Scientist: How does a binder grip a helical surface where methionines, valines and small alanines lie among charged side chains? The target is a response regulator from Geminicoccus, and the binder is a 91-residue minibinder.

Target sequence: MLILVVEDEGMVAMAIERALKVAGHRVLGPTDNVEHALRLCEAQRPDVALIDLSLRDGGDGRVIARHLKEQYDTPVFLLTAQAAQARSETHVAWGVVRKPYDTGRLPRLIEFVAEMLRGHQPEPPPDVEIFMLPDHQR

Starting binder: GIFDEYLRAFGEVTRDQMKETAEAFIDVIDRILEQYRRGELGQYNFTLRDLQDLFYRAISLALAVYNGDPDVTPESAFDEIERLTRELLNQ

Predicted complex (target, then binder):
């Protein structure tokens, strides 16, 4: 899958990118900037996004999450120290990964997303709070 | 061998969290994965998933050291990865 990574801490971004590439995925970014993230998405649509809620220099990951939901209906997971900070986004994000998180478990989250997109009902990975899943009730 | 290079690179990245040591560690991971894809690691009995899980754990431990996790030191991280690597190679 192609996965957008938005993270302002360089070593964390590198660790996330490497874990996902080891799992056989492609990474869009990583980037630490809202405008750059939006430009990357316009050039190449991601299948999934992992977005740090608070970015350096006051950047707001929610801007990216709302854009992806509105333009592409892309599954989004927000990365945050407190899940309450993410709850304003329950209508656009699939869920939240609470910091501190184990970057080595992110491939399991992507497996969960892939299974959901195939119409299966996988168990959510531990330490992930799910807000919204694809609407199947219609 | 290549797994000795892996252990040395991991030890370096946990002690010296510079971009260059992280890139060297990443390079060895990529080289091992490529050897696996070419069938060049057939003397061992591990699966691709076993290898991926080893690397996920190593990445997580290196980051824990970088972030100053009080429960993880460069020495304890190395000892854990060396143990897991030996278990992998001997299964």
């Amino acid at each position: 899958m192609l996965i957008l990574v938005v993270e302002d801490e360089g070593m964390v971004a590198m660790a996330i990118e490497r874990a996902l590439k080891v799992a056989g995925h492609r990474v869009l970014g990583p980037t630490d900037n809202v405008e750059h993230a939006l430009r990357l998405c316009e050039a190449q649509r991601p299948d999934v996004a992992l977005i740090d809620l608070s970015l350096r220099d006051g950047g707001d990951g929610r801007v990216i999450a709302r854009h992806l939901k509105e333009q592409y209906d892309t599954p989004v997971f927000l990365l945050t120290a407190q899940a309450a900070q993410a709850r304003s986004e329950t209508h656009v994000a699939w869920g939240v990964v609470r910091k501190p998180y184990d970057t080595g478990r992110l491939p399991r989250l992507i497996e969960f997303v892939a299974e959901m997109l195939r119409g299966h009902q996988p168990e959510p990975p531990p330490d992930v709070e799910i807000f919204m899943l694809p609407d199947h009730q219609r | 061998g290549i797994f000795d290079e892996y252990l040395r690179a991991f030890g370096e990245v946990t002690r010296d969290q510079m971009k260059e040591t992280a890139e060297a560690f990443i390079d060895v991971i990529d080289r091992i994965l490529e050897q696996y894809r070419r069938g060049e690691l057939g003397q061992y009995n591990f699966t691709l998933r076993d290898l991926q899980d080893l690397f996920y754990r190593a990445i997580s431990l290196a980051l824990a050291v970088y972030n100053g996790d009080p429960d993880v030191t460069p020495e304890s991280a190395f000892d854990e990865i060396e143990r897991l690597t030996r278990e992998l190679l001997n299964q």

Colleague: Every structure and binding effect here is a model prediction, not an experimental finding. The binder meets the site with its second and third helices. Each variant is compared with the baseline, the best design so far, and replacements carry forward only when they improve on it.

Scientist: What does R49L do, in the binder's third helix?

Colleague: It is predicted to impair binding. Binder Arg49 forms a salt bridge with target Glu111, though it also lies near the positive target Arg108. Leucine makes no lasting contact, so losing the bridge probably outweighs any relief from repulsion.

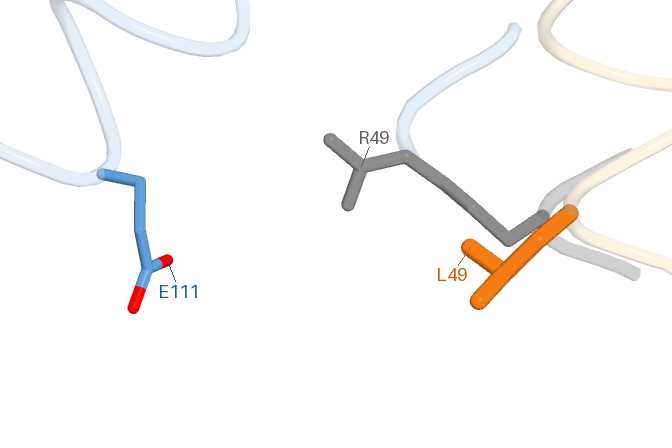
R49L beside target Glu111, with the old side chain gray, the new one orange and target residues blue. Here and below, any dashes link polar atoms that lie close in one sampled model; some don't hold up in repeat predictions, and the text doesn't count them.

Scientist: And L33A, in the second helix?

Colleague: The calculation strongly disfavors it. Binder Leu33 rests against target Val22, and with alanine the binder cannot be placed reliably. A methyl group may be too short to fill that space.

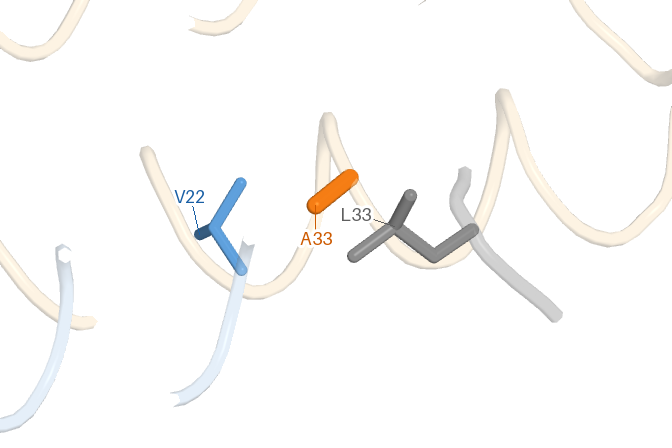
L33A beside target Val22.

Scientist: What about I26Q together with I59F?

Colleague: The pair underperforms badly in silico. Binder Ile26, on helix two, touches target Met14 and Arg18, while binder Ile59, on helix three, covers target Ala15, Arg18 and Ala19. The variant has no dependable pose. Added polarity or added bulk could be responsible, but the effects cannot be separated.

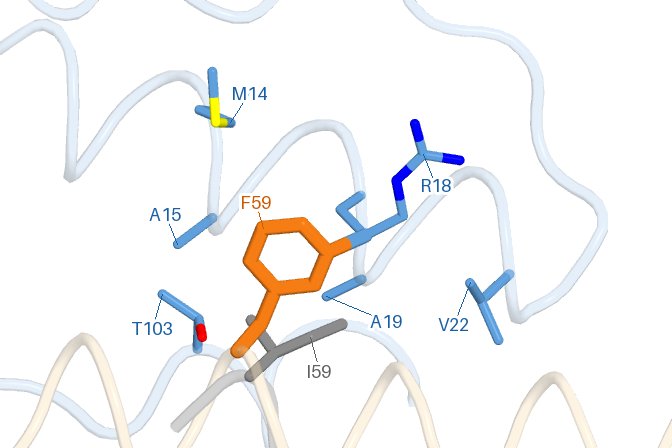
I59F among target Met14, Ala15, Arg18, Ala19, Val22 and Thr103.

Scientist: How does R49K fare with L63R?

Colleague: That variant is predicted to diminish binding sharply. Binder Leu63, on helix three, sits against target Val12, Ala15 and Thr103, and the variant's placement is uncertain. Lysine keeps the charge at 49, whereas arginine brings charge to a largely nonpolar patch. That makes L63R the likelier cause, though it is not isolated.

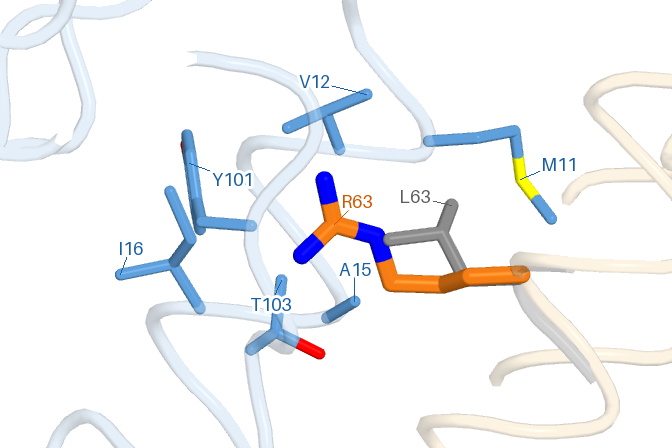
L63R laid onto the baseline pose, near target Val12, Ala15 and Thr103.

Scientist: And L63N alone?

Colleague: It is heavily disfavored by the calculation, and no trustworthy complex emerges. Asparagine is near leucine in size, which suggests that its polar amide is the difficulty beside target Val12 and Ala15.

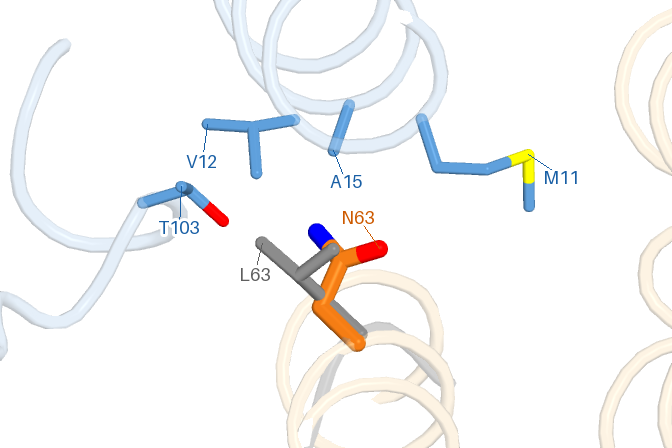
L63N laid onto the baseline pose, with target Met11, Val12, Ala15 and Thr103.

Scientist: What happens with L33N?

Colleague: It is predicted to impair binding greatly, and the arrangement of the two chains is unresolved. Like alanine, asparagine takes away nonpolar surface that meets target Val22. That surface might also support the binder's own fold.

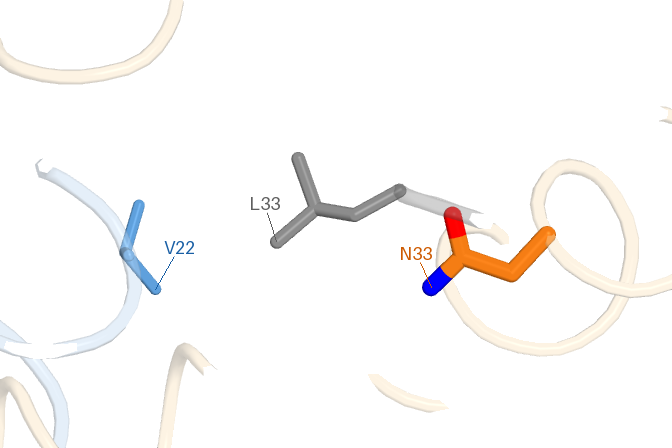
L33N laid onto the baseline pose, beside target Val22.

Scientist: What about Y56M, in the third helix?

Colleague: It underperforms in silico. Binder Tyr56 spans target Val22, Ala23, Gly104 and Pro107, and methionine leaves the pose in doubt. Its flexible, unbranched chain may fill that space less firmly.

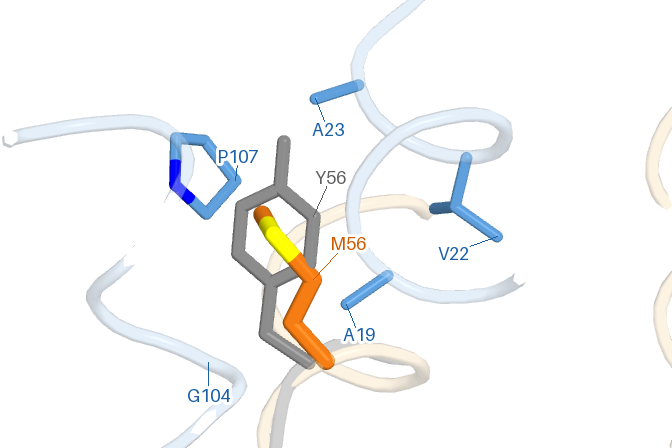
Y56M among target Ala19, Val22, Ala23, Gly104 and Pro107.

Scientist: How does L63F compare with the baseline?

Colleague: It is predicted to diminish binding severely, and the binder has no well-defined position on the target. Phenylalanine is nonpolar, like leucine, so that property alone seems insufficient. The rigid ring is probably too large for the space bounded by target Val12, Ala15 and Thr103.

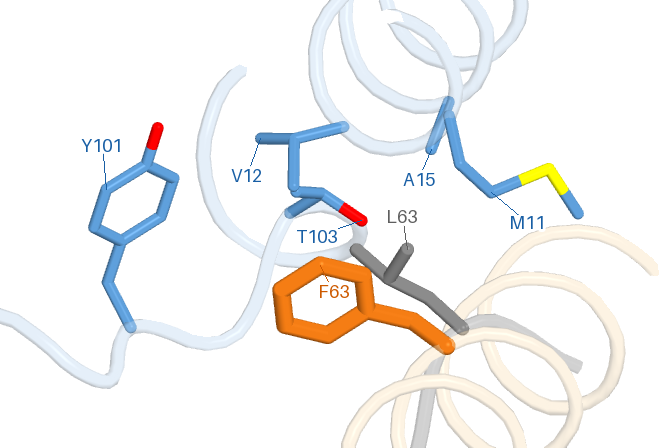
L63F among target Met11, Val12, Ala15, Tyr101 and Thr103.

Scientist: And R49S combined with Q52L?

Colleague: The calculation disfavors them by a wide margin, with no reliable placement. Binder Gln52, on helix three, lies against target Val22 and hydrogen-bonds to its backbone. A leucine side chain cannot make that bond, and serine cannot form the salt bridge to target Glu111. Either loss could matter. The starting binder remains the baseline.

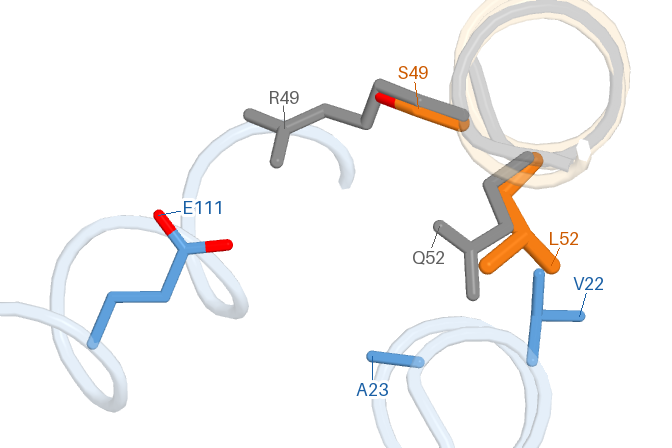
Q52L and R49S laid onto the baseline pose, with target Val22, Ala23 and Glu111.

Scientist: What comes of A22L, in the binder's second helix, together with Y56L?

Colleague: The pair is predicted to boost binding greatly, and it becomes the baseline. Binder Ala22 only grazes target Met11 and Met14, whereas leucine settles against both. Binder Leu56 keeps the tyrosine's contacts with target Val22, Gly104 and Pro107, and trades target Ala23 for Ala19. Both leucines plausibly fit these nonpolar surfaces well, but neither can take the credit alone.

Other contacts shift too. Binder Glu23 now meets target Met14, which binder Ile26 leaves. Binder Leu33 parts from target Val22, and the salt bridge between binder Arg49 and target Glu111 is gone, so this arrangement apparently manages without those contacts.

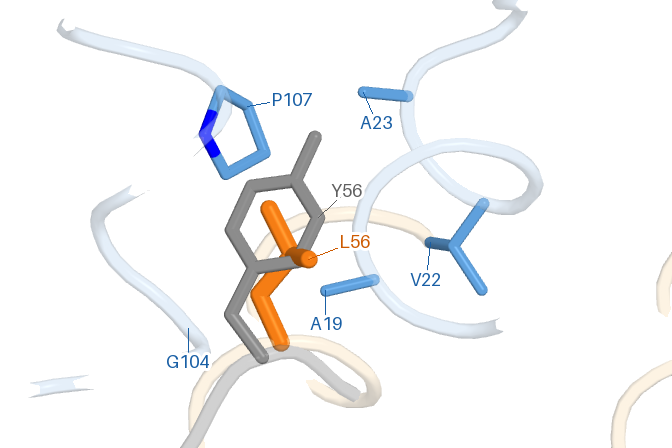
Y56L among target Ala19, Val22, Ala23, Gly104 and Pro107.

Scientist: What does L63V do on that baseline?

Colleague: It is favored by the calculation and is carried forward. Leucine reaches target Val12, Ala15 and Thr103, while valine touches only Thr103, and binder Tyr66 gains a contact with target Val12. A smaller side chain that is still nonpolar may let this end of the helix seat more comfortably, with a neighbor covering part of the vacated surface.

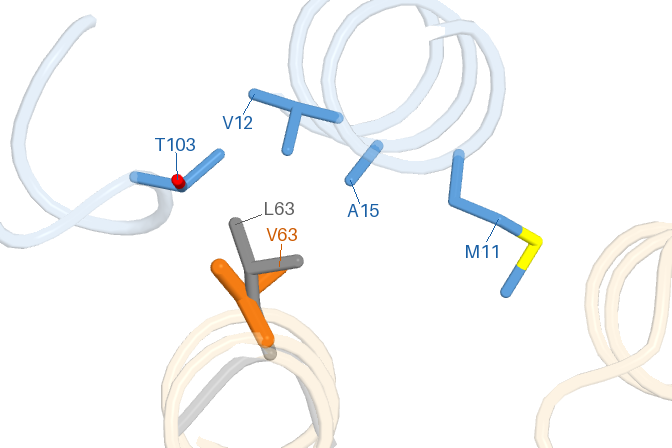
L63V among target Met11, Val12, Ala15 and Thr103.

Scientist: And N67E, a turn further along the third helix?

Colleague: Predicted binding is essentially unchanged, so the baseline keeps Asn67. Both asparagine and glutamate just brush target Val12. The position is probably exposed enough for a new charge to stay in water.

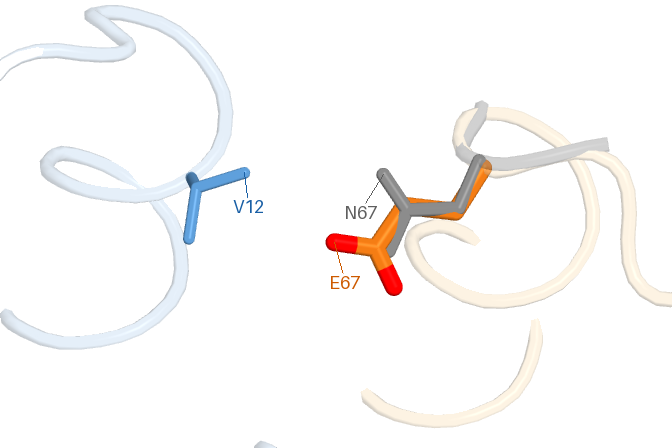
N67E beside target Val12.

Scientist: What about Q52W?

Colleague: It underperforms drastically in silico. Binder Gln52 has its hydrogen bond to the backbone of target Val22, but with tryptophan the modelled complex is too uncertain to read. The bulky indole may be unable to reproduce that bond, and it may also crowd the end of the target helix.

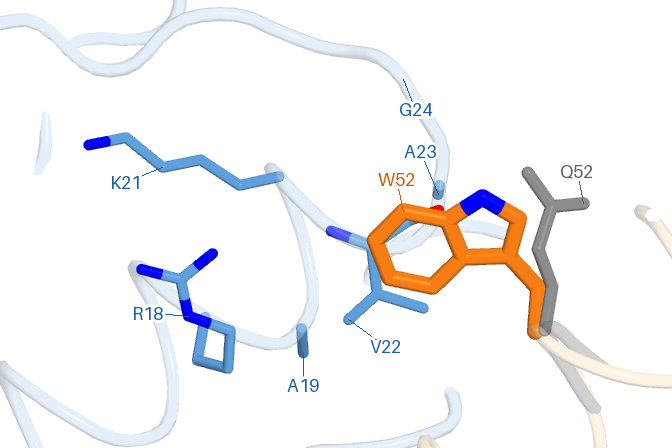
Q52W laid onto the baseline pose, near target Arg18, Ala19, Lys21, Val22, Ala23 and Gly24.

Scientist: How does E23H fare, in the second helix?

Colleague: The calculation has no clear preference, and binder Glu23 stays. Histidine lies against target Met14 just as glutamate does. That suggests the contact does not depend on a negative charge.

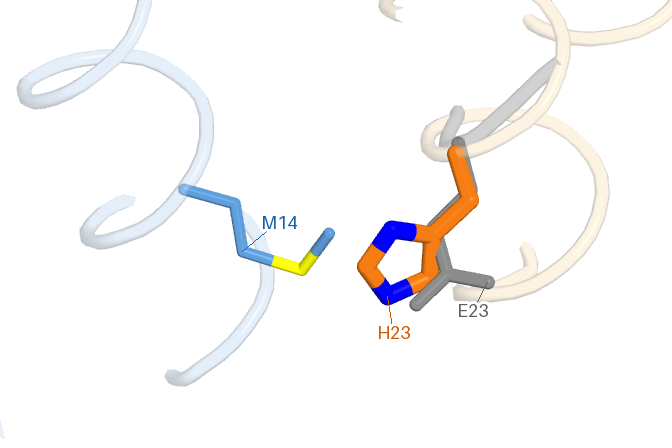
E23H beside target Met14.

Scientist: What is the effect of V63Q?

Colleague: It is predicted to impair binding greatly. Glutamine keeps valine's contact with target Thr103 and adds hydrogen bonds to that residue's side chain and to the backbone of target Tyr101 and Thr103. However, binder Ile59 loses target Ala15, and binder Tyr66 no longer rests against target Glu9 and Val12. An amide must give up bonds with water to make bonds with a protein, so the new ones probably fail to repay the disturbed packing.

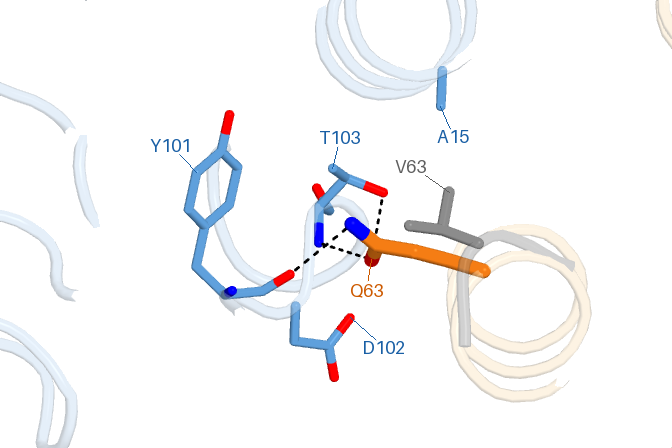
V63Q among target Ala15, Tyr101, Asp102 and Thr103.

Scientist: And the shorter amide, V63N?

Colleague: The calculation strongly disfavors it too, so binder Val63 stays. Asparagine touches target Thr103 and hydrogen-bonds to the backbone of target Tyr101. Binder Ile59 gains target Gly104 but loses Ala15, and binder Asn67 reaches target Pro100. Meanwhile binder Leu56 loses target Gly104, and binder Lys19 loses target Met14. Both amides separate Ile59 from target Ala15, which hints that a polar group here draws the helix out of its preferred seat.

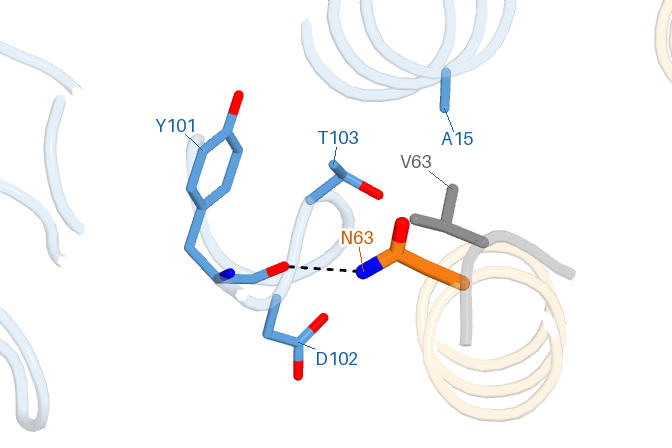
V63N among target Ala15, Tyr101, Asp102 and Thr103.

Scientist: What happens with A62F, next door on the third helix?

Colleague: It outperforms the baseline in silico and takes its place. Binder Ala62 has no persistent contact with the target, while phenylalanine reaches target Met11. Aromatic rings pair well with methionine's flexible, sulfur-containing side chain. The gain likely comes from covering more of a residue that binder Leu22 and Tyr66 already touch.

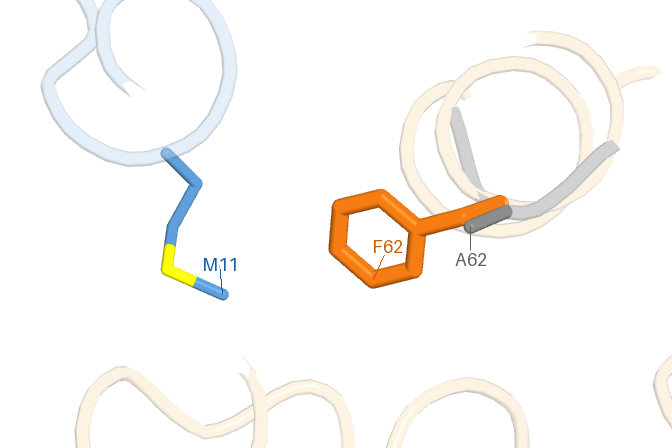
A62F beside target Met11.

Scientist: What about reversing a charge with E23R?

Colleague: It comes out about level in silico and is not retained. Arginine only skims target Met14, where glutamate makes a fuller contact, and binder Lys19 picks up target Met11. These small shifts may offset each other. As with histidine, charge seems to matter little at this position.

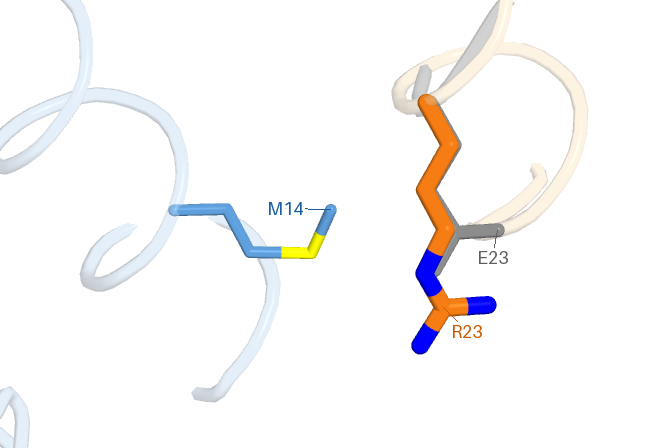
E23R beside target Met14.

Scientist: And D30E, also in the second helix?

Colleague: It is predicted to leave binding much as it is, so binder Asp30 remains. Either acid forms the salt bridge with target Arg18. The long arginine side chain can presumably adjust to one extra methylene.

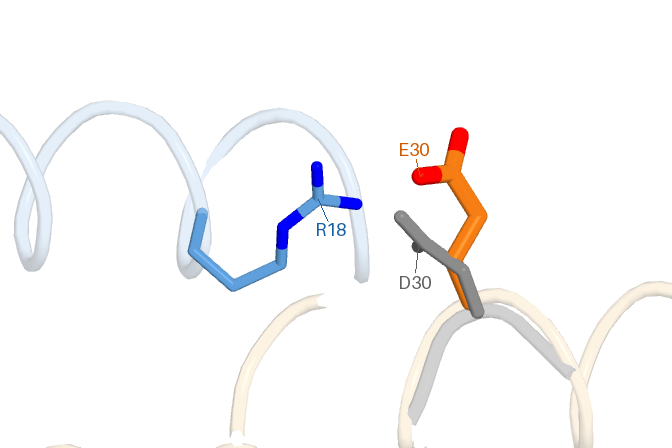
D30E beside target Arg18.

Scientist: Which design ranks best overall?

Colleague: The one carrying A22L, Y56L, A62F and L63V, which is predicted to bind far better than the starting binder.

Final binder: GIFDEYLRAFGEVTRDQMKETLEAFIDVIDRILEQYRRGELGQYNFTLRDLQDLFLRAISLFVAVYNGDPDVTPESAFDEIERLTRELLNQ

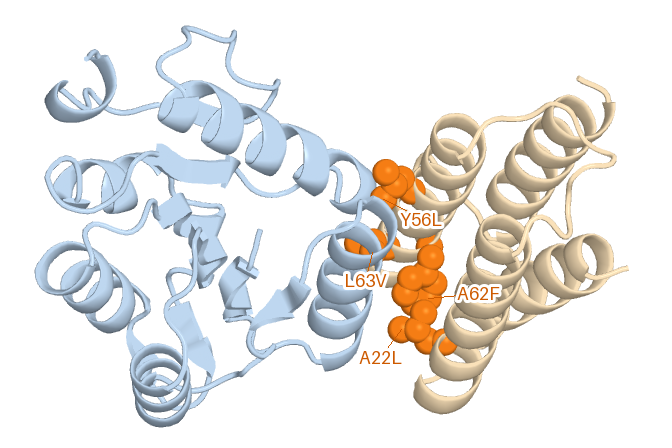
The whole final complex, with the target pale blue, the binder pale orange and side chains that differ from the start as orange spheres.

Scientist: So what does this target want from a binder?

Colleague: The predictions favor nonpolar side chains of well-matched size along the target helix that runs from Met11 to Val22. Binder Leu22, Phe62 and Tyr66 gather around target Met11, with Leu22 also covering target Met14. Binder Ile26 and Ile59 meet target Arg18, and Ile59 also lies over the neighboring alanines. Binder Phe55 and Leu56 rest on target Val22, although the evidence for Leu22 and Leu56 comes only as a pair. At binder position 63, beside target Thr103, compact valine is the preferred residue among those compared.

The favored design also keeps polar links from binder Asp30 to target Arg18, from binder Gln52 to the backbone of target Val22, from binder Ser60 to target Asp102 and the Gly104 backbone, and from binder Tyr66 to target Glu9. Either acid serves at 30, while binder positions 55, 60 and 66 are never varied, so their importance rests on contacts alone. Binder positions 23 and 67 tolerate the changes in charge examined.

The calculation argues against an amide or a large ring at binder position 63, tryptophan at 52 and, on the starting binder, methionine at 56, leucine at 49, or alanine or asparagine at 33. It gives no support to adding hydrogen bonds at the expense of the surrounding nonpolar fit.